The binder covers a mostly helical surface of NmFic, a bacterial adenosine monophosphate-protein transferase, where a hydrophobic pocket is ringed by arginines and acidic side chains. Every structure and outcome here comes from a prediction model, with nothing measured in the lab.

Target: MSKIVGEPYGATPLDPDELKGLKHKHVRTRGQLDELEQFNIQEGLKWLNQLKKVELFCDSFARELHEKLFGQVWDWAGTFRLTEKSIGIVPYQIPVQLRQLLDNARYWVEHQTYSPLEFAARFHHKLVFIHPFPNGNGRHARIMADTVLTKVLGQKPIDWAGGFDIQRMSSRRTQYIEALRAADGGDIGPLLAFVS

Starting binder: MSEEDLEDLIAAARGDDSVYDGMSEEVRKIIEDVFSRVYDGFMTDSEVKRARERLRDLLRRNDLSEETRKVIEELFDFLKYYAYLN

Co-folded model of the target and the binder:
């Protein structure tokens, strides 16, 4: 039935629209792109891990993190999107809404409004809901939440992958998406369960 | 998409095709193709957009059962949020 779905994921050709802004002109497949992005993300995490006293709750940090995670691969890294997408707020509102979220997050941390895990869930959700960048918003928002957890709240990062490496992770991915869909509708409960 | 809807599609892929009752072969093939990409792999934004266009075209048909229409609509809406993975 679906057990033979054609070419392997890594060999899937990239769509021309997906190549816009790509610095590596010879990349042609999803697997090649994923490998480049994974390497860049690891370098960005090394940079992030070496940071000392930096203000996390400002838009310049959010943009710099995105640039560090994706800027070896993409020329738009660290820049807010200018186009509407099926998810995310209208582009012209991104700077204001991101600043408001970051100000709220600072308040939540300073006043212990939420437990660390509830903070991380709510902060992560609002960040992906804003959807500030042309791509990489999910990975960026997961790392942003983990950064606040580890550097500010003294907590362990979230196990977003669920602690396993399986060839078919559709149930974990589906749970994550459904949890964010519920959060979009005002119910943070599923996302809280997911991150716990 | 609910976990029940996903489980129904998985069962259909294994030969229990009750979720497809009343579907034409054309409609079934499109749903199966979209579902396999959700289940087996990571979809790019362009792939999600294209899958949603295919499902939208199906929703314009006048020969869909209510059950079939609901399955297509749930998958269509689910794919809107797939970008959160990226």
């Amino acid at each position: 039935m679906s057990k033979i779905v054609g070419e392997p994921y890594g060999a899937t050709p990239l769509d021309p629209d997906e190549l816009k802004g790509l610095k590596h002109k010879h990349v042609r497949t999803r697997g090649q792109l994923d490998e480049l992005e994974q390497f860049n993300i690891q370098e960005g995490l090394k940079w992030l891990n070496q940071l000392k006293k930096v203000e996390l709750f400002c838009d310049s940090f959010a943009r710099e993190l995105h640039e560090k995670l994706f800027g070896q691969v993409w020329d738009w890294a660290g820049t807010f999107r200018l186009t509407e997408k099926s998810i995310g707020i209208v582009p012209y509102q991104i700077p204001v809404q991101l600043r408001q979220l970051l100000d709220n997050a600072r308040y939540w941390v300073e006043h212990q409004t939420y437990s660390p895990l509830e903070f991380a869930a709510r902060f992560h959700h609002k960040l992906v809901f804003i959807h500030p960048f042309p791509n990489g918003n999910g990975r960026h928002a997961r790392i942003m939440a983990d950064t606040v957890l580890t550097k500010v709240l003294g907590q362990k990062p979230i196990d977003w992958a669920g602690g396993f490496d399986i060839q078919r992770m559709s149930s974990r991915r589906t749970q994550y998406i459904e949890a964010l869909r519920a959060a979009d509708g005002g119910d943070i409960g599923p996302l809280l369960a997911f991150v716990s | 998409m609910s976990e029940e809807d996903l489980e129904d599609l998985i069962a259909a892929a294994r030969g229990d095709d009750s979720v497809y009752d009343g579907m034409s072969e054309e409609v079934r093939k499109i749903i199966e193709d979209v579902f396999s990409r959700v289940y087996d792999g990571f979809m790019t934004d362009s792939e999600v957009k294209r899958a949603r266009e295919r499902l939208r075209d199906l929703l314009r048909r006048n020969d869909l059962s209510e059950e079939t229409r609901k399955v297509i609509e749930e998958l269509f809406d689910f794919l809107k949020y797939y970008a959160y993975l990226n």

Initially, binder Y84 and L85, near the end of helix 4, lie against target I87, V128, Y176, I177 and L180, while the C-terminal backbone hydrogen-bonds to target R139 and R142. Helix 3 forms salt bridges with target D15 and K85. This design is our first lead, and all mutations are in the binder.

## Mutant 1

The mutations are Y to F at position 39, K to Q at 80 and N to E at 86. The original residues touch target R168 and S170, I87, and R139, respectively. Predicted affinity is lower. E86 adds a hydrogen bond to target N135, but F39 loses R168 and Q80 only grazes I87, so the lost packing may outweigh the gain.

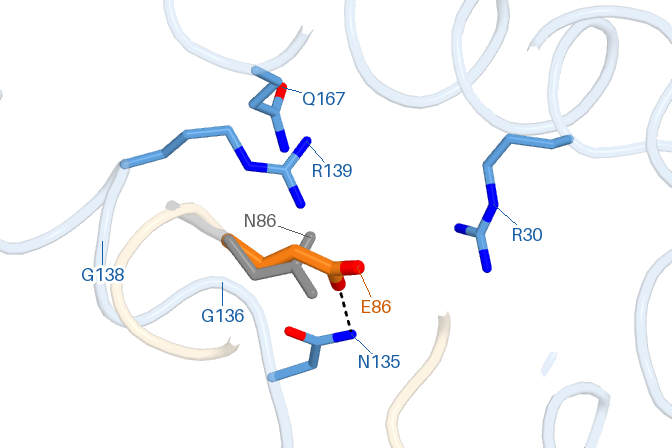
N to E at 86 near target N135 and R139, with the old side chain gray, the new orange and target residues blue. These views use one predicted model apiece and draw its polar contacts as dashes; the discussion ignores those that don't recur across predictions.

## Mutant 2

This combines A to F at position 12, R to Y at 52 and Y to A at 84. Of the three, only Y84 is well engaged, filling the pocket and hydrogen-bonding to target D184. The mutant ranks far worse. No reliable binding mode emerges, so the cause cannot be assigned.

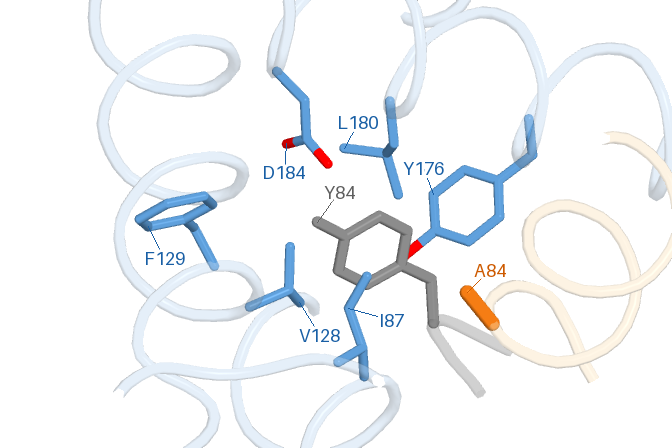
Y to A at 84, overlaid on the earlier pose, near target V128 and L180.

## Mutant 3

Next come Y to W at position 39, F to L at 42 and L to K at 85. Y39 rests on target R168 and S170, F42 on Y9, and L85 on R173, Y176 and I177. The predicted effect is strongly negative, and the binder cannot be placed with confidence. A lysine against a hydrophobic patch rimmed with arginines is one plausible cause.

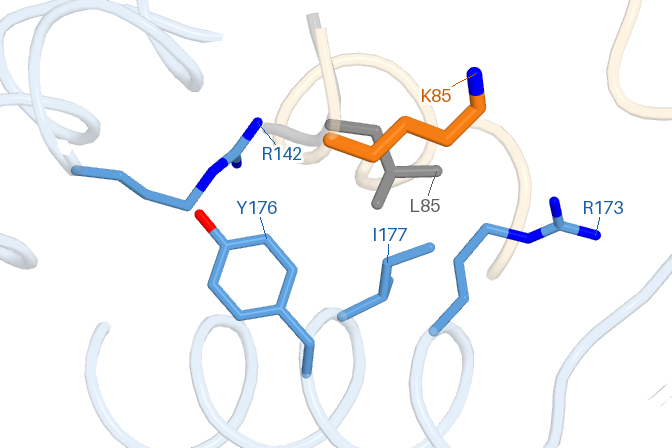
L to K at 85 beside target R173, Y176 and I177.

## Mutant 4

The pocket-filling Y to A at position 84 returns, with E to Y at 3 and E to D at 74. E3 only brushes target Q175, and E74 has no steady partner. Predicted affinity is higher, and this becomes the current lead. Y3 packs on target T174, I177, E178 and R181, perhaps compensating for the emptied pocket, while A84 keeps its backbone bond to R142. Alanine at 84 is therefore unlikely to explain mutant 2 alone.

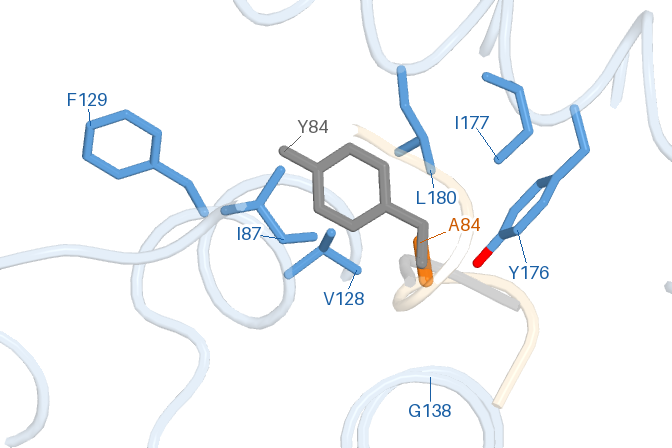
Y to A at 84 facing target I87, V128 and L180.

## Mutant 5

F to D at position 78, in helix 4, replaces a ring resting on target I177. This is predicted to stabilize the complex and is carried forward. D78 retains I177 and pairs with target R181, which probably outweighs its proximity to E178. The pose also shifts: binder Y3 moves onto target M169 and S170, and the backbone of binder M1 bonds to E178.

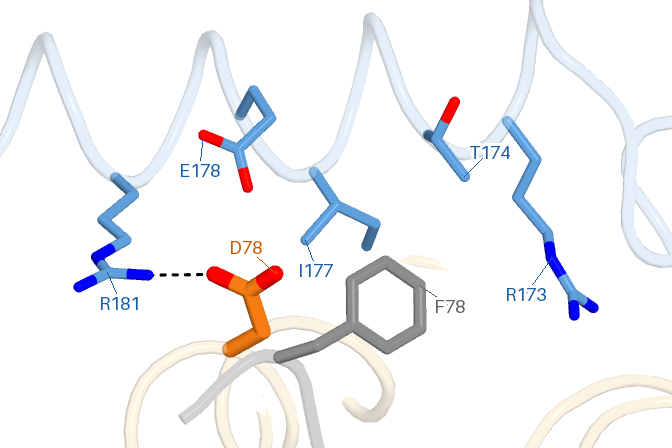
F to D at 78 near target I177, E178 and R181.

## Mutant 6

In helix 2 we have E to N at position 32, which has no regular partner, and Y to L at 39, now lying on target M169. The pair is predicted to be tolerated, leaving the current lead unchanged. L39 keeps that packing and adds a backbone hydrogen bond, suggesting that the ring is dispensable.

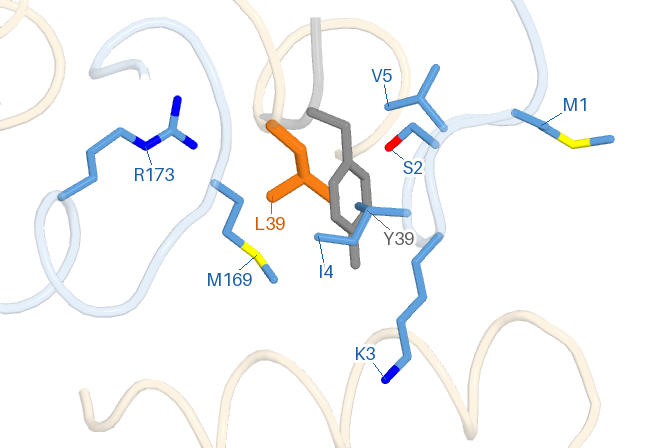
Y to L at 39 near target M169 and R173.

## Mutant 7

The mutations are F to R at position 42, Y to L at 82 and A to Y at 84. F42 grazes target Q167, Y82 packs on I177, and A84 bonds to R142. Together they are predicted to be very damaging. Y84 refills the pocket and R42 pairs with target D34 and E37, but R42 also approaches R139, L82 nearly loses I177, and the binder's N-terminal contacts loosen. Any of these could contribute.

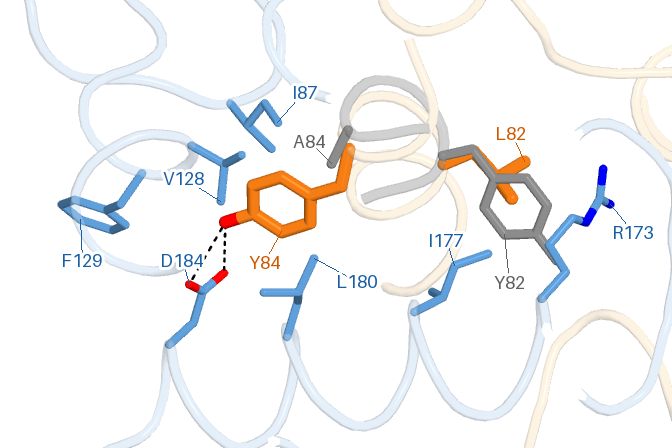
A to Y at 84 and Y to L at 82, near target V128, I177 and D184.

## Mutant 8

I to P at position 10 replaces a side chain on target M169, and R to Y at 50 replaces a partner of D15. Predicted affinity is much lower. Neither new residue holds a contact, and the pose shifts. Proline probably distorts helix 1, while tyrosine cannot form the salt bridge.

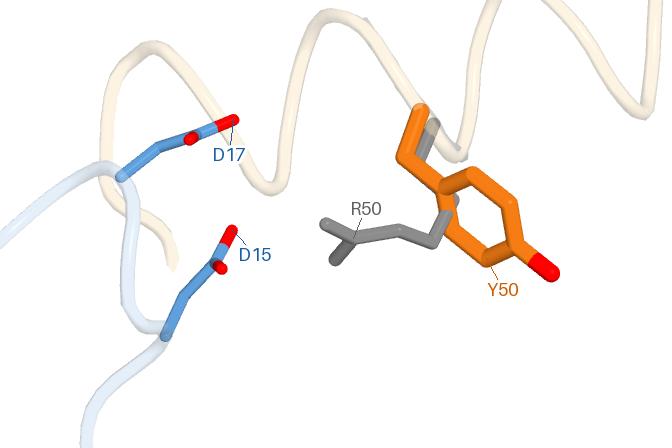
R to Y at 50 near target D15 and D17.

## Mutant 9

Here M to Y at position 1 accompanies R to A at 14. The M1 backbone bonds to target E178, while R14 has no stable target contact. The mutant ranks much worse. Neither replacement engages the target, and binder Y3 leaves target M169, S170 and S171 as the pose moves, possibly a costly loss.

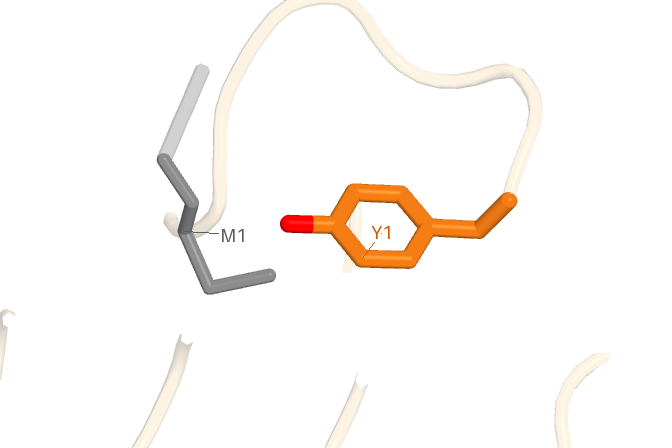
M to Y at 1, with the old binder overlaid on the new pose and no target residue close enough to draw.

## Mutant 10

D to K at position 78 reverses a charge lying by target I177, E178 and R181. The predicted effect is negative. K78 pairs with E178 but faces R181 and loses I177, and the binder's N-terminal contacts thin out. R181 seems the more valuable partner.

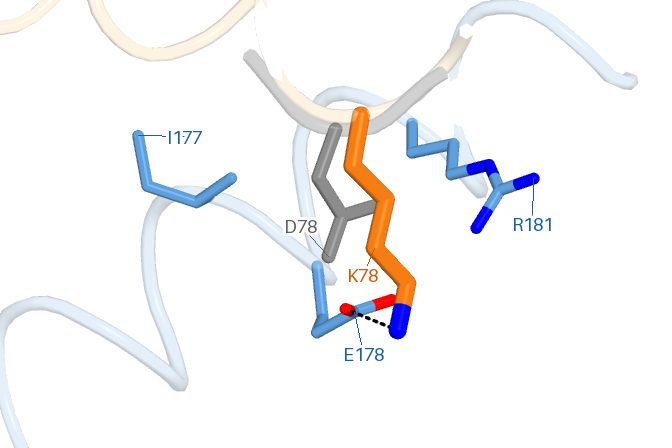
D to K at 78 between target E178 and R181.

## Mutant 11

A to T at position 84 enlarges a residue whose backbone bonds to target R142. Predicted affinity is essentially unchanged, so the current lead stays. T84 keeps the bond and reaches target V128 and L180, but this extra packing apparently adds little.

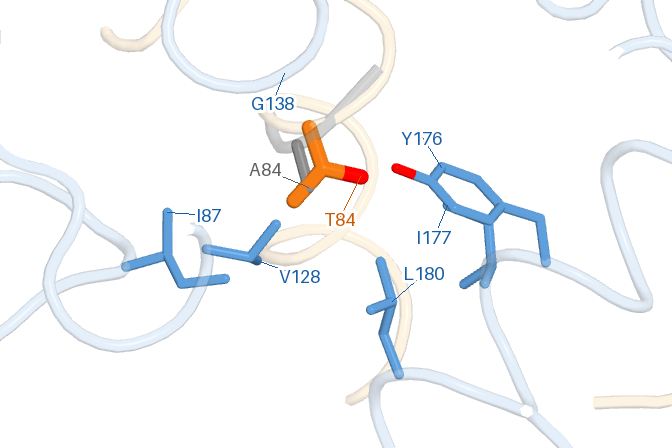
A to T at 84 near target V128 and L180.

## Mutant 12

L to A at position 85 trims a side chain touching target I166, R173, Y176 and I177. The mutant ranks about level with the current lead and is not kept. A85 retains Y176 and the backbone bond to R142. Bulk seems optional here, although new contacts elsewhere may compensate.

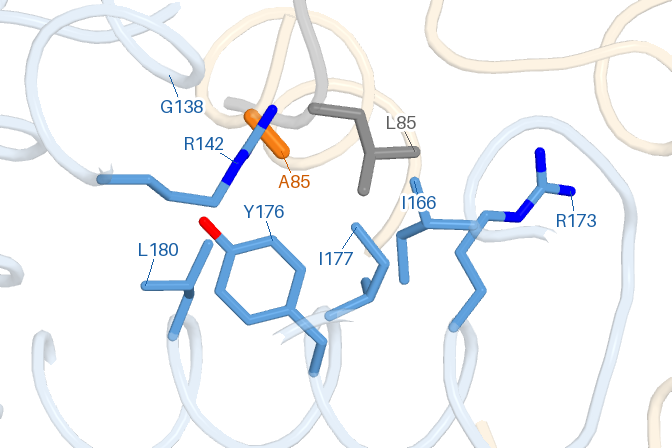
L to A at 85 near target R142, Y176 and I177.

## Mutant 13

R to I at position 14 alters a helix 1 residue with no steady target partner. It is predicted to destabilize the complex severely. I14 makes no contact either, so local contacts offer no explanation. Binder M1 and Y3 lose interactions, as in mutant 9, hinting that R14 helps position helix 1.

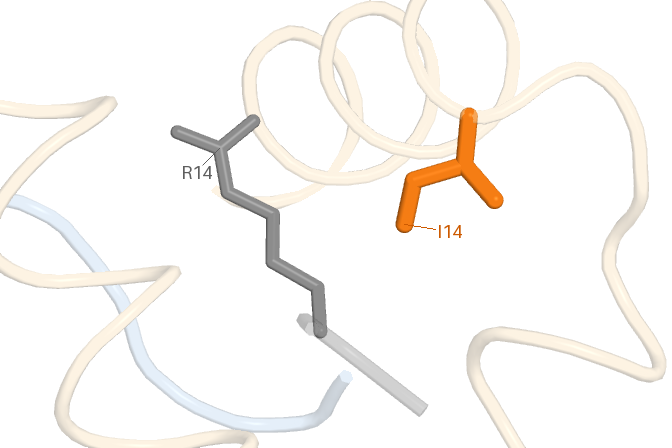
R to I at 14, with the old binder overlaid on the new pose and no target residue within drawing range.

## Mutant 14

This combines M to Y at position 1, G to M at 41 and D to E at 78. The backbones of M1 and G41 bond to target E178 and Q167, and D78 pairs with R181. Predicted affinity is far lower. E78 preserves the aspartate's contacts, but both backbone bonds vanish and Y3 is displaced, making the other two mutations likelier causes.

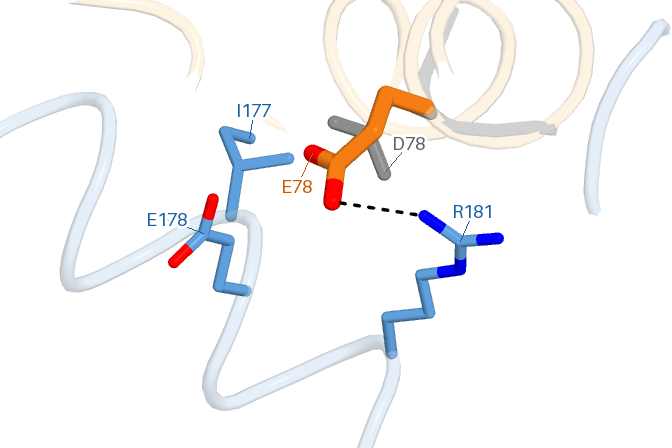
D to E at 78 near target I177, E178 and R181.

## Mutant 15

The mutations are I to Y at position 10, which packs on target M169, and S to R at 46, which skims D17. The pair is predicted to be advantageous and gives us a new lead. Y10 reaches target K3 and the V5 backbone, while R46 forms a salt bridge with D17. Either or both could account for the gain.

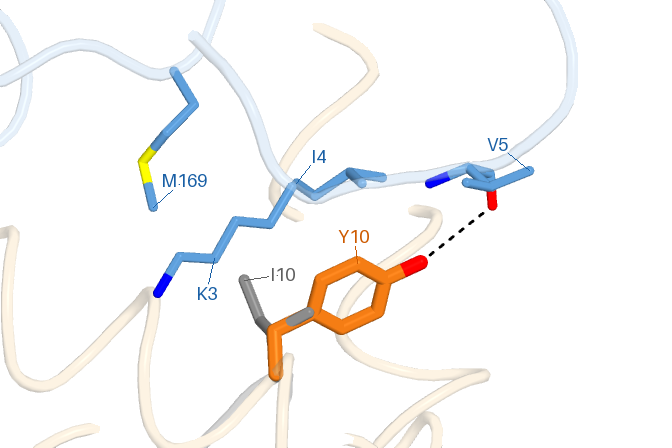
I to Y at 10 near target K3, V5 and M169.

## Mutant 16

Now we have E to H at position 7, D to I at 40 and A to W at 84. E7 has no steady partner, D40 brushes target Y9 and Q167, and A84 touches V128 and R142. The mutant ranks far worse, with no dependable pose. Tryptophan may overfill the pocket, but it is not tested alone.

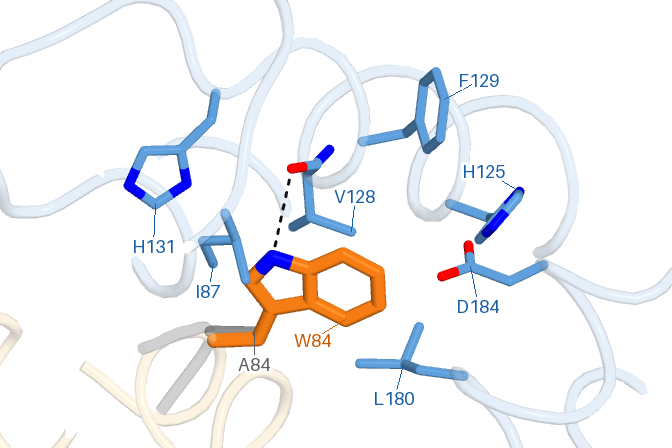
A to W at 84 near target V128, F129 and L180.

## Mutant 17

Three loop residues change: G to D at position 22, D to Q at 40 and G to P at 41. G22 makes no steady contact, D40 grazes target Y9 and Q167, and G41 bonds to the Q167 backbone. The predicted effect is positive, and all three are kept. Q40 and P41 pack on Y9, with Q40 also bonding to target R173 through its backbone, while D22 has no partner. Proline may fix the loop in a useful shape.

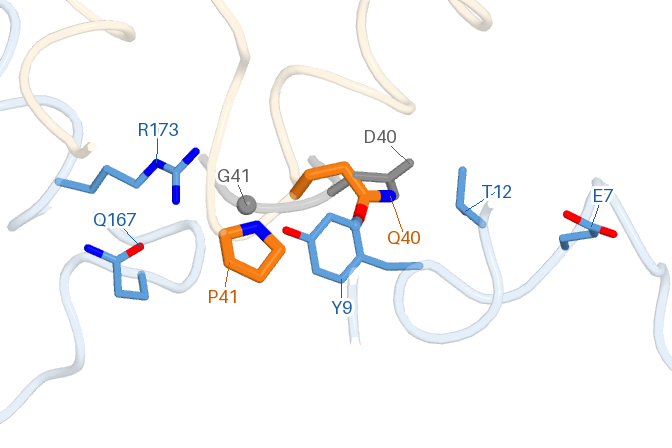
D to Q at 40 and G to P at 41, near target Y9, Q167 and R173.

## What this target asks of a binder

Mutant 17 is the best design overall, carrying the mutations from mutants 4, 5, 15 and 17. It ranks far above the start, with a confidently predicted interface.

Final binder: MSYEDLEDLYAAARGDDSVYDDMSEEVRKIIEDVFSRVYQPFMTDREVKRARERLRDLLRRNDLSEETRKVIEDLFDDLKYYAALN

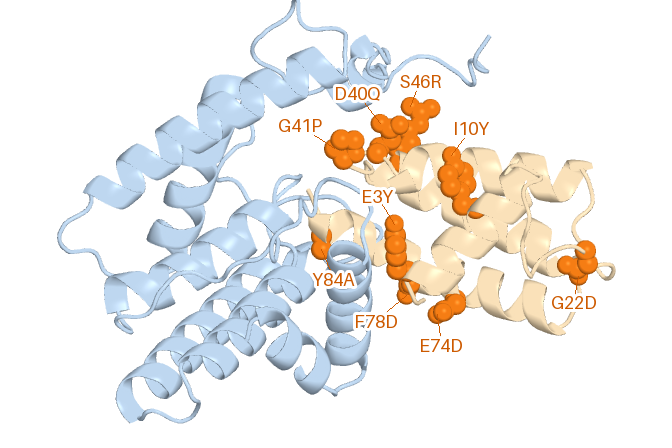
The final complex, with the target pale blue, the binder pale orange and side chains that differ from the start as orange spheres.

The predictions favor an acidic face on helix 4, with binder D74, D77 and especially D78 pairing with target R181. Beside it, binder Y81 and Y82 cover target I177. Small residues suffice at 84 and 85, where the binder's C-terminal backbone bonds to target R139 and R142.

Elsewhere they favor, though only in combined mutations, aromatics at binder positions 3 and 10, Q40 and P41 against target Y9, and a positive charge at 46 for target D15 and D17.

They disfavor lysine at 78 and isoleucine at 14. Proline in helix 1, tyrosine at 1, lysine at 85 and tryptophan at 84 are suspect, but never isolated. The recurring warning sign is binder Y3 slipping off target M169 to S171, which repeatedly accompanies lower predicted affinity.